Mutating an antibody Fv against ammonia monooxygenase

The target is ammonia monooxygenase, or possibly one domain of it: MPKLHPTALGSLLFECPCGDLHVIYPAGCAAQHPARWQWNGSLEAPTFSPSLRVAYALPGGTEHVCHSFITDGRIQFCADSTHPLAGQTVDIPEWEG

The starting Fv, with VH and VL each numbered sequentially, is: VH: QVQLQESGAGLVKPSETLSLTCGVAGGSIGNYQWSWIRQPPGKGLEWIGEIDRSGTTYYNPSLKSRVTISVDTSKSQFSLKLSSVTAADTAVYYCARGFRDGRARVIIRYWGQGTLVTVSS VL: DIQMTQSPSILSASVGDRVTITCRASQSISNNVAWYQQKPGKAPTLVIYDKDYYFSGVPSRFSGTESGTEFTLTISSLQPDDFATYYCQQDYGGTITFGQGTKLEIK

Folding the sequences together gives this model.
């Protein structure tokens, strides 16, 4: 079962174990975004390079950071992540539609 | 795979507290946004509020004084209490799991089946 | 506070028609909107995440646009399964707001 869901413009969605829905932009996709990632082409066991860092302010001003490396369908969270899985490696869940 | 199920009393007397629990199966309750939404019969959707992964609550301003949302991680459940109900609180109540994306937008992806709560003498 | 005004309230149409449902924000917002479909007696389902992102199983005839404070859902060739009620949704400052809904009925 795939872990990634392609969008119409070629970006890729996944459910992150951090609790967010993340978008990642592979090289050559049509979506407007300044950064691009190398992708192994697998929906089921994705590998991306370089790391993915998602950061934004929550209501009330606290910053959320989810920083990770994705290899063969597993996500390794960096220690600077602000969520409880920081420093751990877990599977990306299957995309359920 | 994630399944949400509302439970609680389907009939509540005016001035009392409406109390619902949402059971979460097929996934962890931690690290997500958990929401309650209601729909009066024949009418539109109204967001009640949510509790995020840090335990912070956000409530619809029109309901804020009467609403409490809480999570029980040990039971994989989250709950809604709505105090001082009137007939206007009669609605189908949905529990739901929301996501934030990298644009800080909340999206409601998984919905329970909904449960009708009637406020009547 | 963002108010989302959805129009029309009821839209009567035939199979094969092109229909457009509009949702207008009371002030400029930086995020796109999401669209939900609801069949009678069922929970809503997410149809369009935003104009660039569609969930699995969403037919290609569904599309979204934005222009200023105005957001649209268009169904290019209406099918029998598309008769339902549609809601737009926005979030701002931790508050989620739905439009009032559009009931799409068979003519």
């Amino acid at each position: 079962m795939p872990k990634l869901h392609p969008t119409a413009l070629g970006s890729l969605l996944f459910e992150c174990p951090c609790g967010d829905l993340h978008v990642i932009y592979p090289a050559g996709c049509a979506a407007q975004h300044p950064a691009r990632w190398q992708w192994n082409g697998s929906l089921e066991a994705p590998t991306f390079s370089p790391s993915l860092r998602v950061a934004y302010a929550l209501p009330g001003g606290t910053e959320h950071v989810c920083h990770s490396f994705i290899t063969d369908g597993r996500i390794q969270f960096c220690a600077d992540s602000t969520h409880p899985l920081a420093g751990q490696t877990v599977d990306i869940p299957e995309w359920e539609g | 795979q994630v399944q949400l199920q509302e439970s609680g009393a389907g009939l509540v007397k005016p001035s009392e507290t409406l109390s619902l629990t949402c059971g979460v199966a097929g996934g962890s309750i931690g690290n997500y946004q958990w929401s309650w939404i209601r729909q009066p019969p024949g009418k539109g959707l109204e967001w009640i509020g949510e509790i995020d992964r840090s335990g912070t609550t956000y409530y619809n301003p029109s309901l804020k004084s009467r609403v409490t949302i809480s999570v029980d991680t040990s039971k994989s459940q989250f709950s809604l209490k709505l105090s001082s109900v009137t007939a206007a609180d009669t609605a189908v109540y949905y529990c739901a799991r929301g996501f934030r994306d990298g644009r800080a937008r909340v999206i409601i992806r998984y919905w329970g089946q909904g449960t009708l709560v009637t406020v009547s003498s | 506070d963002i108010q989302m005004t959805q129009s029309p309230s009821i839209l009567s149409a035939s199979v094969g028609d092109r229909v457009t449902i509009t949702c207008r924000a009371s002030q400029s917002i930086s995020n796109n909107v999401a669209w939900y479909q609801q069949k009678p007696g069922k929970a809503p389902t997410l149809v369009i995440y935003d104009k660039d992102y569609y969930f699995s199983g969403v037919p290609s005839r569904f599309s979204g646009t934005e222009s200023g404070t105005e957001f649209t859902l268009t169904i290019s060739s209406l099918q029998p399964d598309d008769f339902a009620t549609y809601y737009c949704q926005q979030d701002y400052g931790g508050t989620i707001t739905f439009g009032q809904g559009t009931k799409l009925e068979i003519k």

All structures here are computed models of the complex, and all binding outcomes are predictions drawn from them rather than measurements.

The first variant carries VH R100H, in CDR-H3. The arginine lies against target Y56, L58 and P59, and its backbone hydrogen-bonds to that of target L21. The mutation leaves the predicted hold on the target about as it is in the starting design. Histidine keeps the backbone bond and the Y56 contact, which may be enough here. The starting design remains the best design so far.

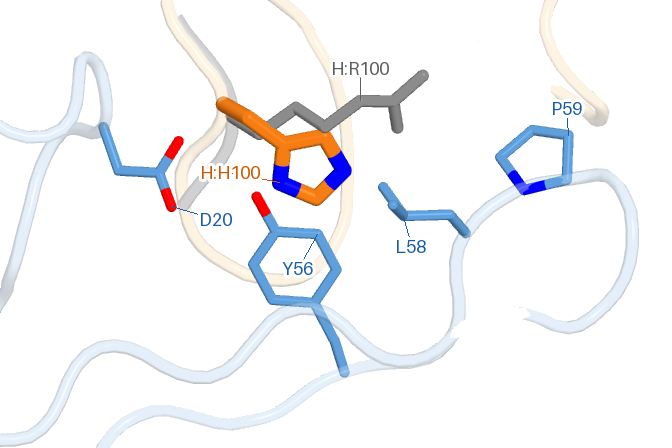
VH R100H, with the old side chain in gray, the new one in orange, and target D20, Y56, L58 and P59 in blue. The close-ups each come from a single predicted structure, whose polar contacts are dashed; some don't hold up in repeat predictions, and the text doesn't count them.

The next variant pairs VH N31F in CDR-H1 with VH R109Y in CDR-H3. The asparagine hydrogen-bonds to the target backbone at P17 and G19, while the arginine forms a salt bridge with target E15 and contacts W95 and G97. With both mutations in place, the modelled Fv plausibly binds worse. The phenylalanine only grazes the target, and the tyrosine holds just G97. Lost polar contacts at either site could be responsible, and the pair is dropped.

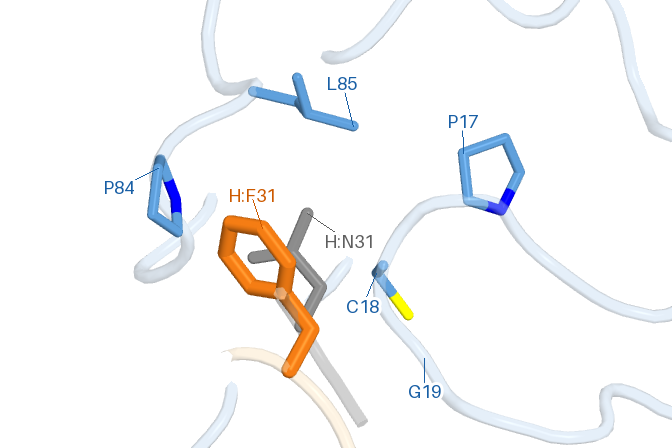
VH N31F beside target P17, C18, G19, P84 and L85.

VH Y110A removes a CDR-H3 ring that hydrogen-bonds to target E15. This variant is predicted to be about as effective a binder as the best design so far. Alanine makes no lasting contact, but VH R97 and R109 still pair with E15, perhaps making the tyrosine's bond redundant. The mutation is not kept.

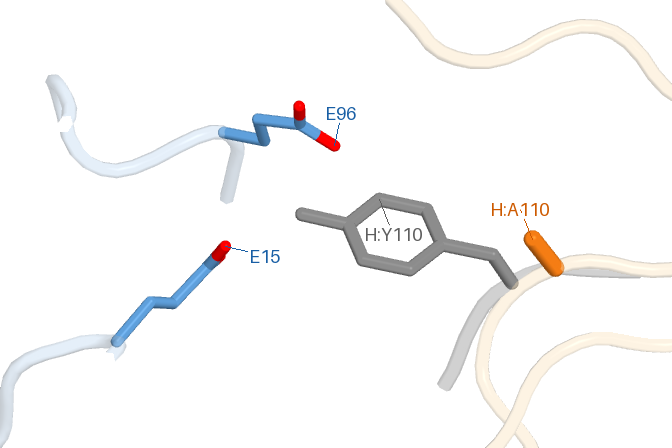
VH Y110A with target E15 and E96.

VL Y54R replaces a CDR-L2 tyrosine that rests on target A8 and bonds through its backbone to target H5. Predicted binding is probably indistinguishable from that of the best design so far. Arginine merely brushes H5, suggesting that the tyrosine's contacts contribute little overall. The design stays unchanged.

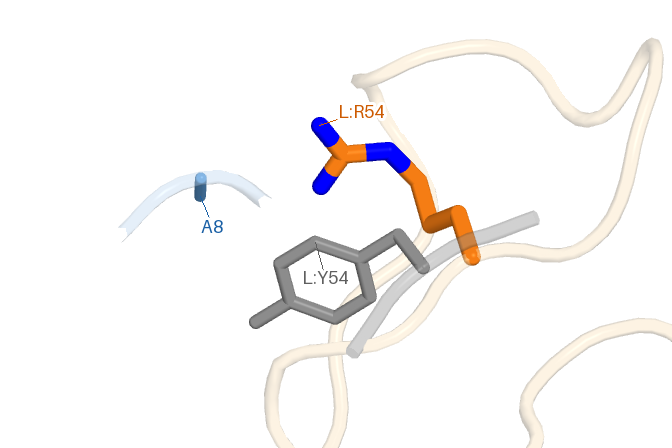
VL Y54R near target A8.

VL Y53K alters the neighboring tyrosine, which lies on target strand residues T7 and V23 and hydrogen-bonds to target Y25. The prediction is that binding is likely far tighter. Lysine keeps the T7 and V23 contacts but loses the bond to Y25, while VH A104 shifts from target Y56 to P59. A slim, flexible chain may suit these strands better than a ring, although the contacts do not explain so large a gain. This becomes the best design so far.

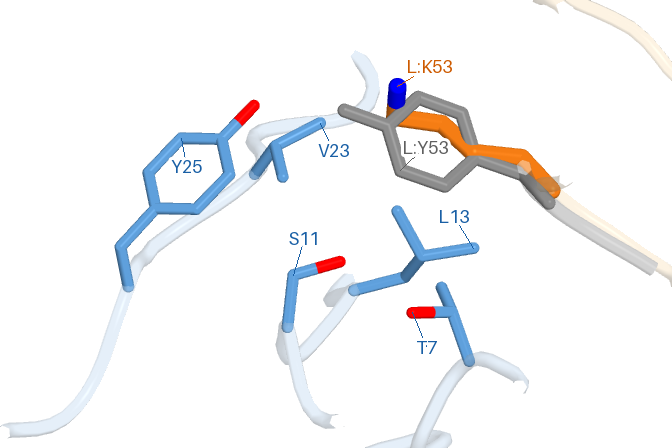
VL Y53K among target T7, S11, L13, V23 and Y25.

On that background, VH Q33Y replaces a CDR-H1 glutamine that has no stable contact with the target. For predicted binding, the mutation is very harmful. The tyrosine only skims target D20 and Y56, and VH A104 moves back from target P59 to Y56. The ring may crowd the adjoining loops while offering little in return, and glutamine stays.

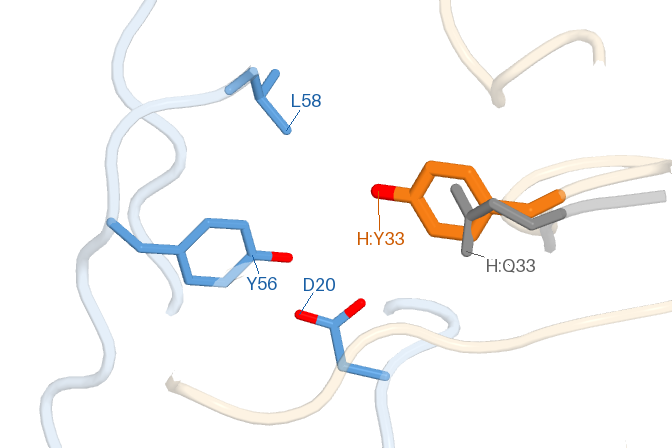
VH Q33Y with target D20, Y56 and L58.

VH R103V changes a CDR-H3 arginine that just reaches target Y56. It leaves the predicted hold looser than in the best design so far. Valine touches Y56 just as lightly, and VH A104 again trades target P59 for Y56. Direct contacts do not explain the loss, which may reflect a change in loop shape or charge. Arginine is retained.

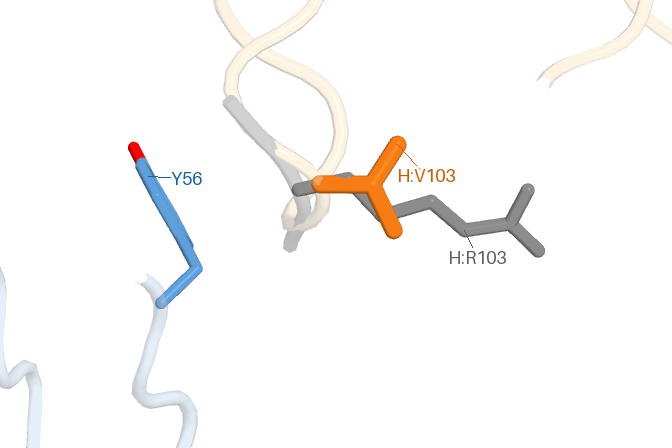
VH R103V next to target Y56.

VH Y32W in CDR-H1 comes together with VH R53P in CDR-H2. The tyrosine sits against target G19, and the arginine makes a salt bridge to target D20 and a hydrogen bond to H64. With these two in place, the modelled Fv plausibly binds less well. Tryptophan adds contact with target E15, but proline loses both polar links and scarcely reaches target C18. The missing arginine is a reasonable suspect, though the pair cannot separate the effects. Neither mutation is kept.

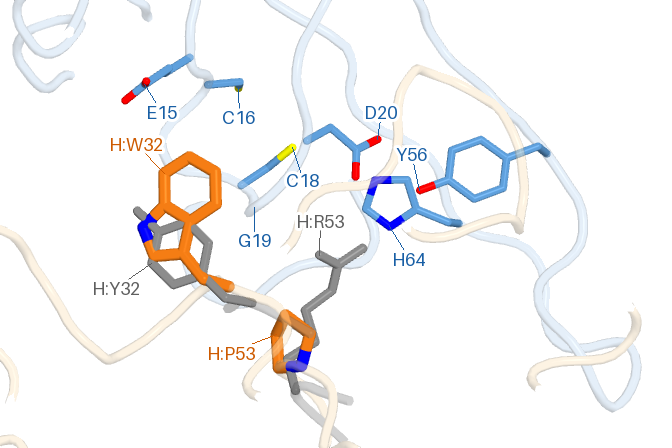
VH R53P and Y32W with target E15, C16, C18, G19, D20, Y56 and H64.

Another variant combines VH R109Y with VL F55V in CDR-L2. The arginine pairs with target E15, the phenylalanine touches target L21, and both lean on target W95. The variant is predicted to be a much weaker binder than the best design so far. Both new residues make only glancing contacts, and VH N31 loses its bond to target P17. Giving up a salt bridge along with the packing around W95 probably accounts for the loss, and the pair is discarded.

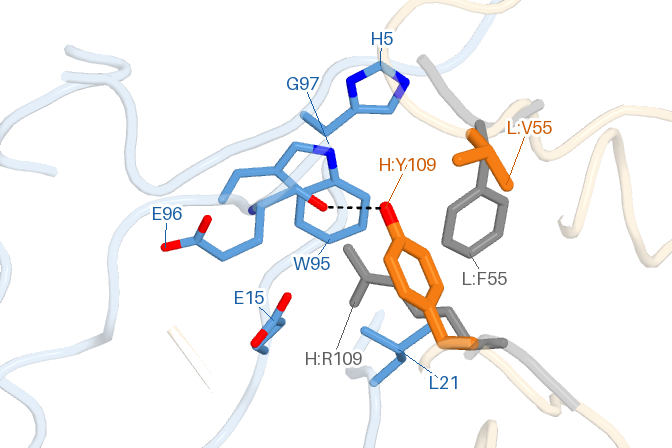
VH R109Y and VL F55V with target H5, E15, L21, W95, E96 and G97.

VH A104G and VL Y54A shrink two residues at once. The CDR-H3 alanine touches target P59, while the CDR-L2 tyrosine covers target A8 and makes a backbone bond to H5. In the prediction, binding is probably tighter than for the best design so far. Glycine only brushes target Y56, the new alanine keeps the H5 bond, and VH R97 loses its salt bridge to target E15. The contacts offer no clear explanation, so the benefit may lie in how either loop settles. Both mutations are carried forward.

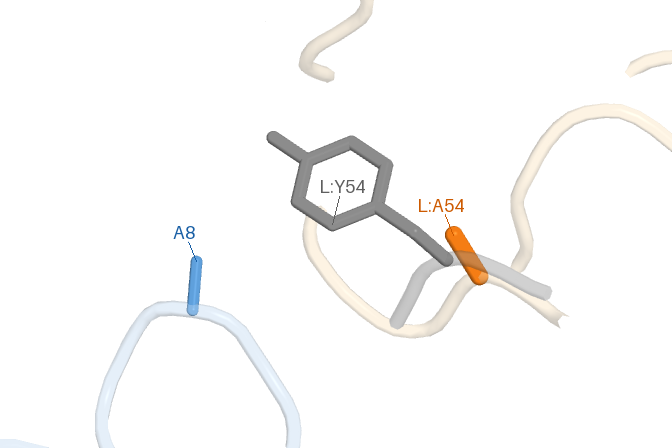
VL Y54A near target A8.

VL F55L replaces the phenylalanine that now contacts target L21, W95 and G97. The computed outcome is an Fv that likely binds more tightly. Leucine rests on W95 alone, and VH R97 gains a salt bridge to target E96. Leucine may preserve the hydrophobic contact while letting the end of the target chain settle toward VH. This is the new best design so far.

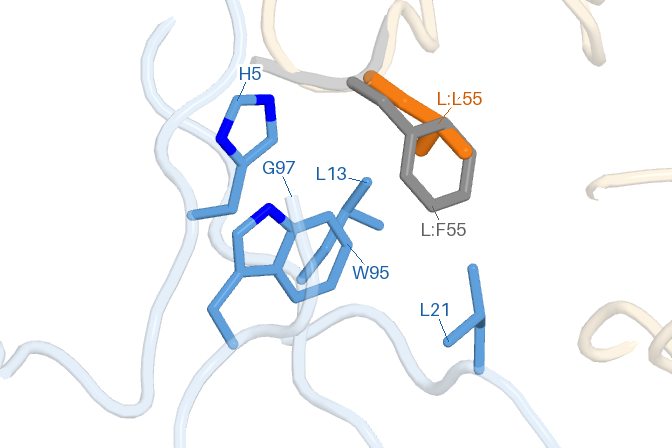
VL F55L among target H5, L13, L21, W95 and G97.

VL S56N changes the next CDR-L2 residue, which hydrogen-bonds to target W95 and touches G97. For predicted binding, the mutation is essentially inconsequential. Asparagine makes the same contacts, so either small polar side chain seems to serve. Serine stays.

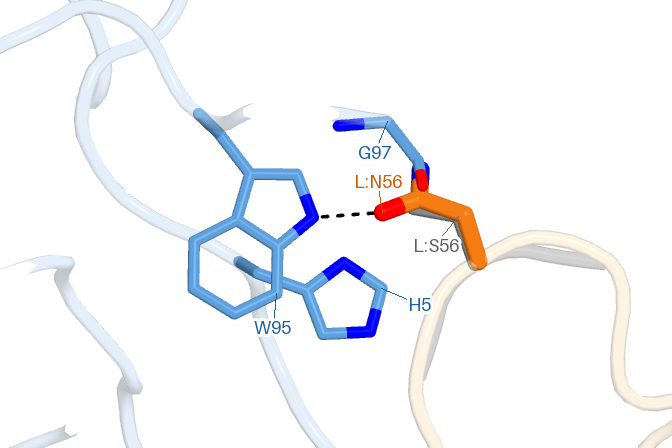
VL S56N with target H5, W95 and G97.

VH G104V and VL G94Q put side chains on glycines in CDR-H3 and CDR-L3 that lightly touch target Y56 and P59, respectively. Together they leave the predicted hold far looser. Glutamine gains a hydrogen bond to the P59 backbone, but valine finds no steady partner, and VH R97 and R109 both lose their salt bridges to target E96. Added bulk at either site may displace the Fv, and both glycines are retained.

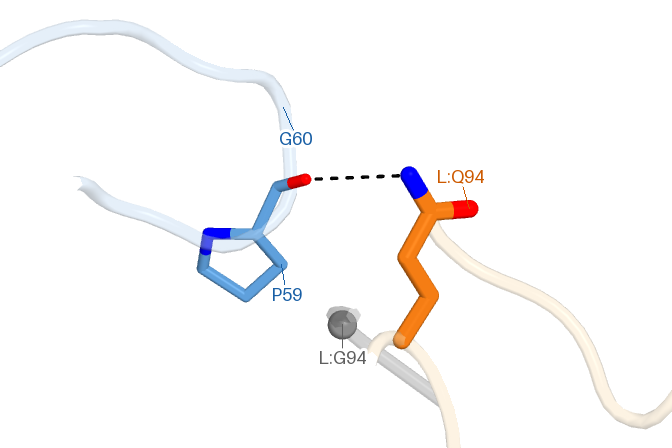
VL G94Q beside target P59 and G60.

VH G104H changes only the glycine that skirts target Y56. With histidine in place, the modelled Fv plausibly binds much worse. The ring hardly engages target A57 and P59, while the links from VH N31 to target P17 and from VH R97 to target E96 disappear. This isolated mutation suggests that the loop has little room here or needs the backbone freedom of glycine. It is not kept.

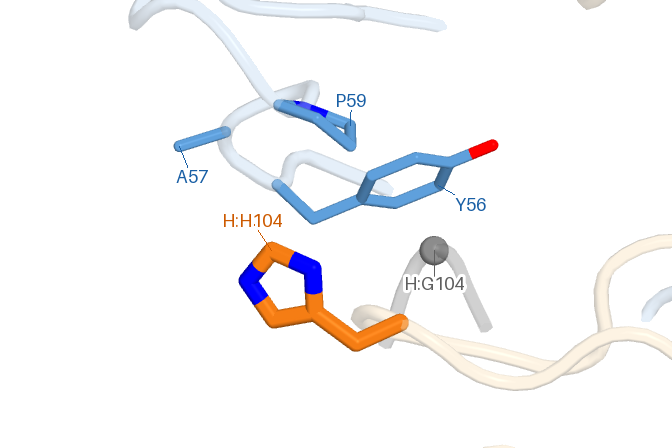
VH G104H with target Y56, A57 and P59.

VH R97L and VH G104F replace the CDR-H3 arginine paired with target E96 and the same glycine near target Y56. This variant is predicted to be a far weaker binder than the best design so far. The model gives no reliable placement, so new contacts cannot be described. The result agrees with poor tolerance of bulk at VH position 104, though removing the charge may also matter. The pair is dropped.

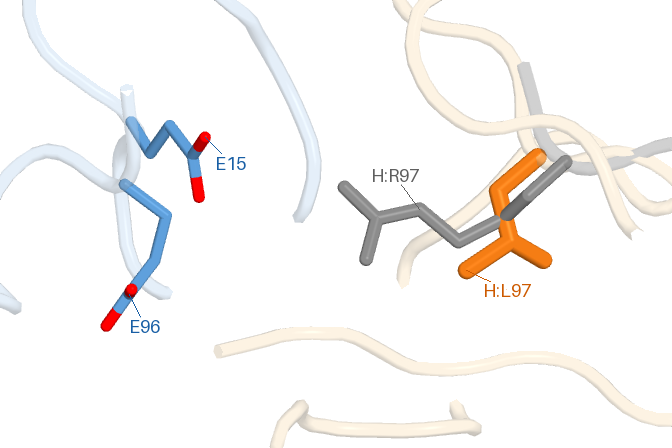
VH R97L with target E15 and E96.

VH Y32F and VH R53K are both chemically conservative. The tyrosine now grazes target G19 and E96, whereas the arginine pairs with target D20 and hydrogen-bonds to Y56, H64 and the C18 backbone. Predicted binding is probably looser than for the best design so far. Phenylalanine sits on G19, but lysine keeps only the C18 bond. Its single amino group probably cannot replace the branched guanidinium of arginine, although that mutation is again not isolated. Neither is adopted.

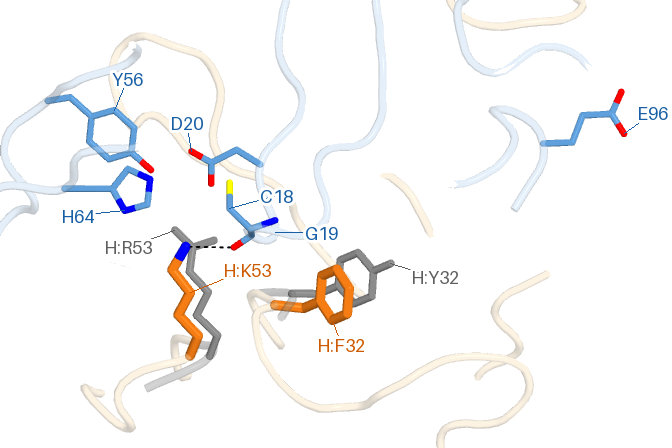
VH R53K and Y32F with target C18, G19, D20, Y56, H64 and E96.

VH N31Y replaces the asparagine that bonds to the backbone of target P17 and touches C18. Computed binding is likely on par with the best design so far. Tyrosine lies against target C18 and P84, perhaps offsetting the lost bond. Tolerance of this ring hints that VH R109Y caused the loss when paired with VH N31F, though both ring and background differ. Asparagine stays.

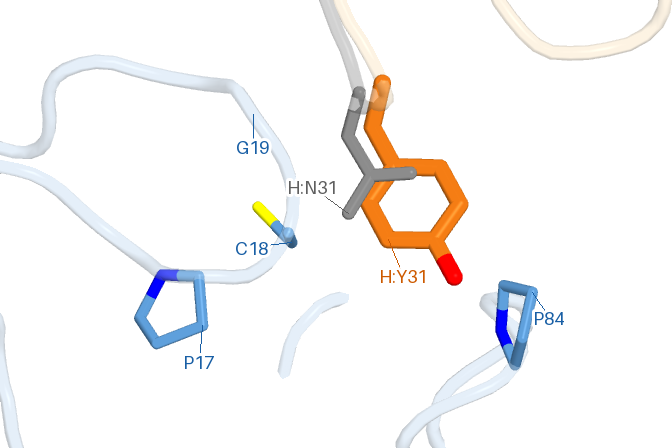
VH N31Y beside target P17, C18, G19 and P84.

VH R100H is tried again on the current background, where the arginine contacts target Y56 and L58 and shares a backbone hydrogen bond with L21. For predicted binding, the mutation is now harmful. Histidine still touches Y56, but this time the backbone bond is lost, as is the contact of VH N31 with target C18. That difference may explain why a previously neutral mutation carries a cost here. Arginine is retained.

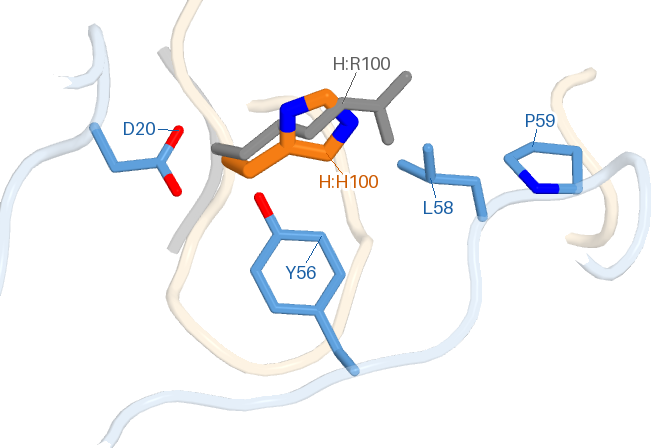
VH R100H with target D20, Y56, L58 and P59.

The best design overall carries VH A104G with VL Y53K, Y54A and F55L. Its interface is modelled with confidence, and it is predicted to bind far better than the starting Fv.

Its sequence is: VH: QVQLQESGAGLVKPSETLSLTCGVAGGSIGNYQWSWIRQPPGKGLEWIGEIDRSGTTYYNPSLKSRVTISVDTSKSQFSLKLSSVTAADTAVYYCARGFRDGRGRVIIRYWGQGTLVTVSS VL: DIQMTQSPSILSASVGDRVTITCRASQSISNNVAWYQQKPGKAPTLVIYDKDKALSGVPSRFSGTESGTEFTLTISSLQPDDFATYYCQQDYGGTITFGQGTKLEIK

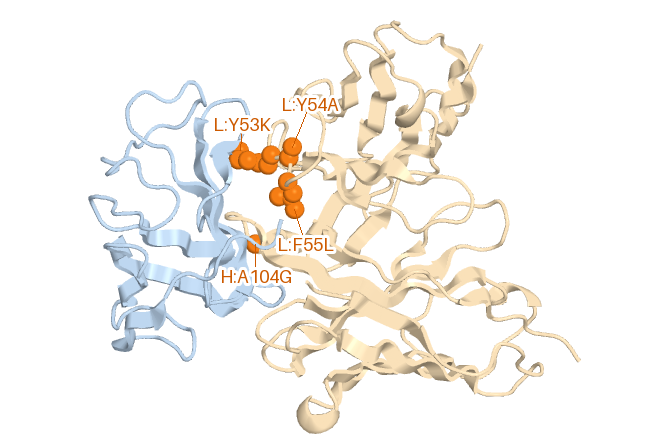
The whole final complex, with the target in pale blue, the binder in pale orange, and side chains that differ from the start as orange spheres.

The predictions favor a binder that meets this target's acidic residues with arginines: VH R53 at target D20, VH R109 at target E15 and E96, and VH R97 at target E96. The case for these rests on modelled contacts and paired mutations. Single mutations support keeping VH R100, with its backbone bond to target L21, and VH R103, despite its slight contact.

In CDR-L2, the predictions favor slimmer side chains than the starting aromatics: lysine at VL 53 against target V23, and leucine at VL 55 against target W95. Alanine suffices at VL 54, where the backbone makes the bond, and a small polar residue suits VL 56. VH 31 accepts tyrosine, and VH 110 accepts alanine in the starting background. The changes to avoid are a large side chain at VH 104, tyrosine at VH 33, and combinations that strip away the salt bridges or the packing on target W95.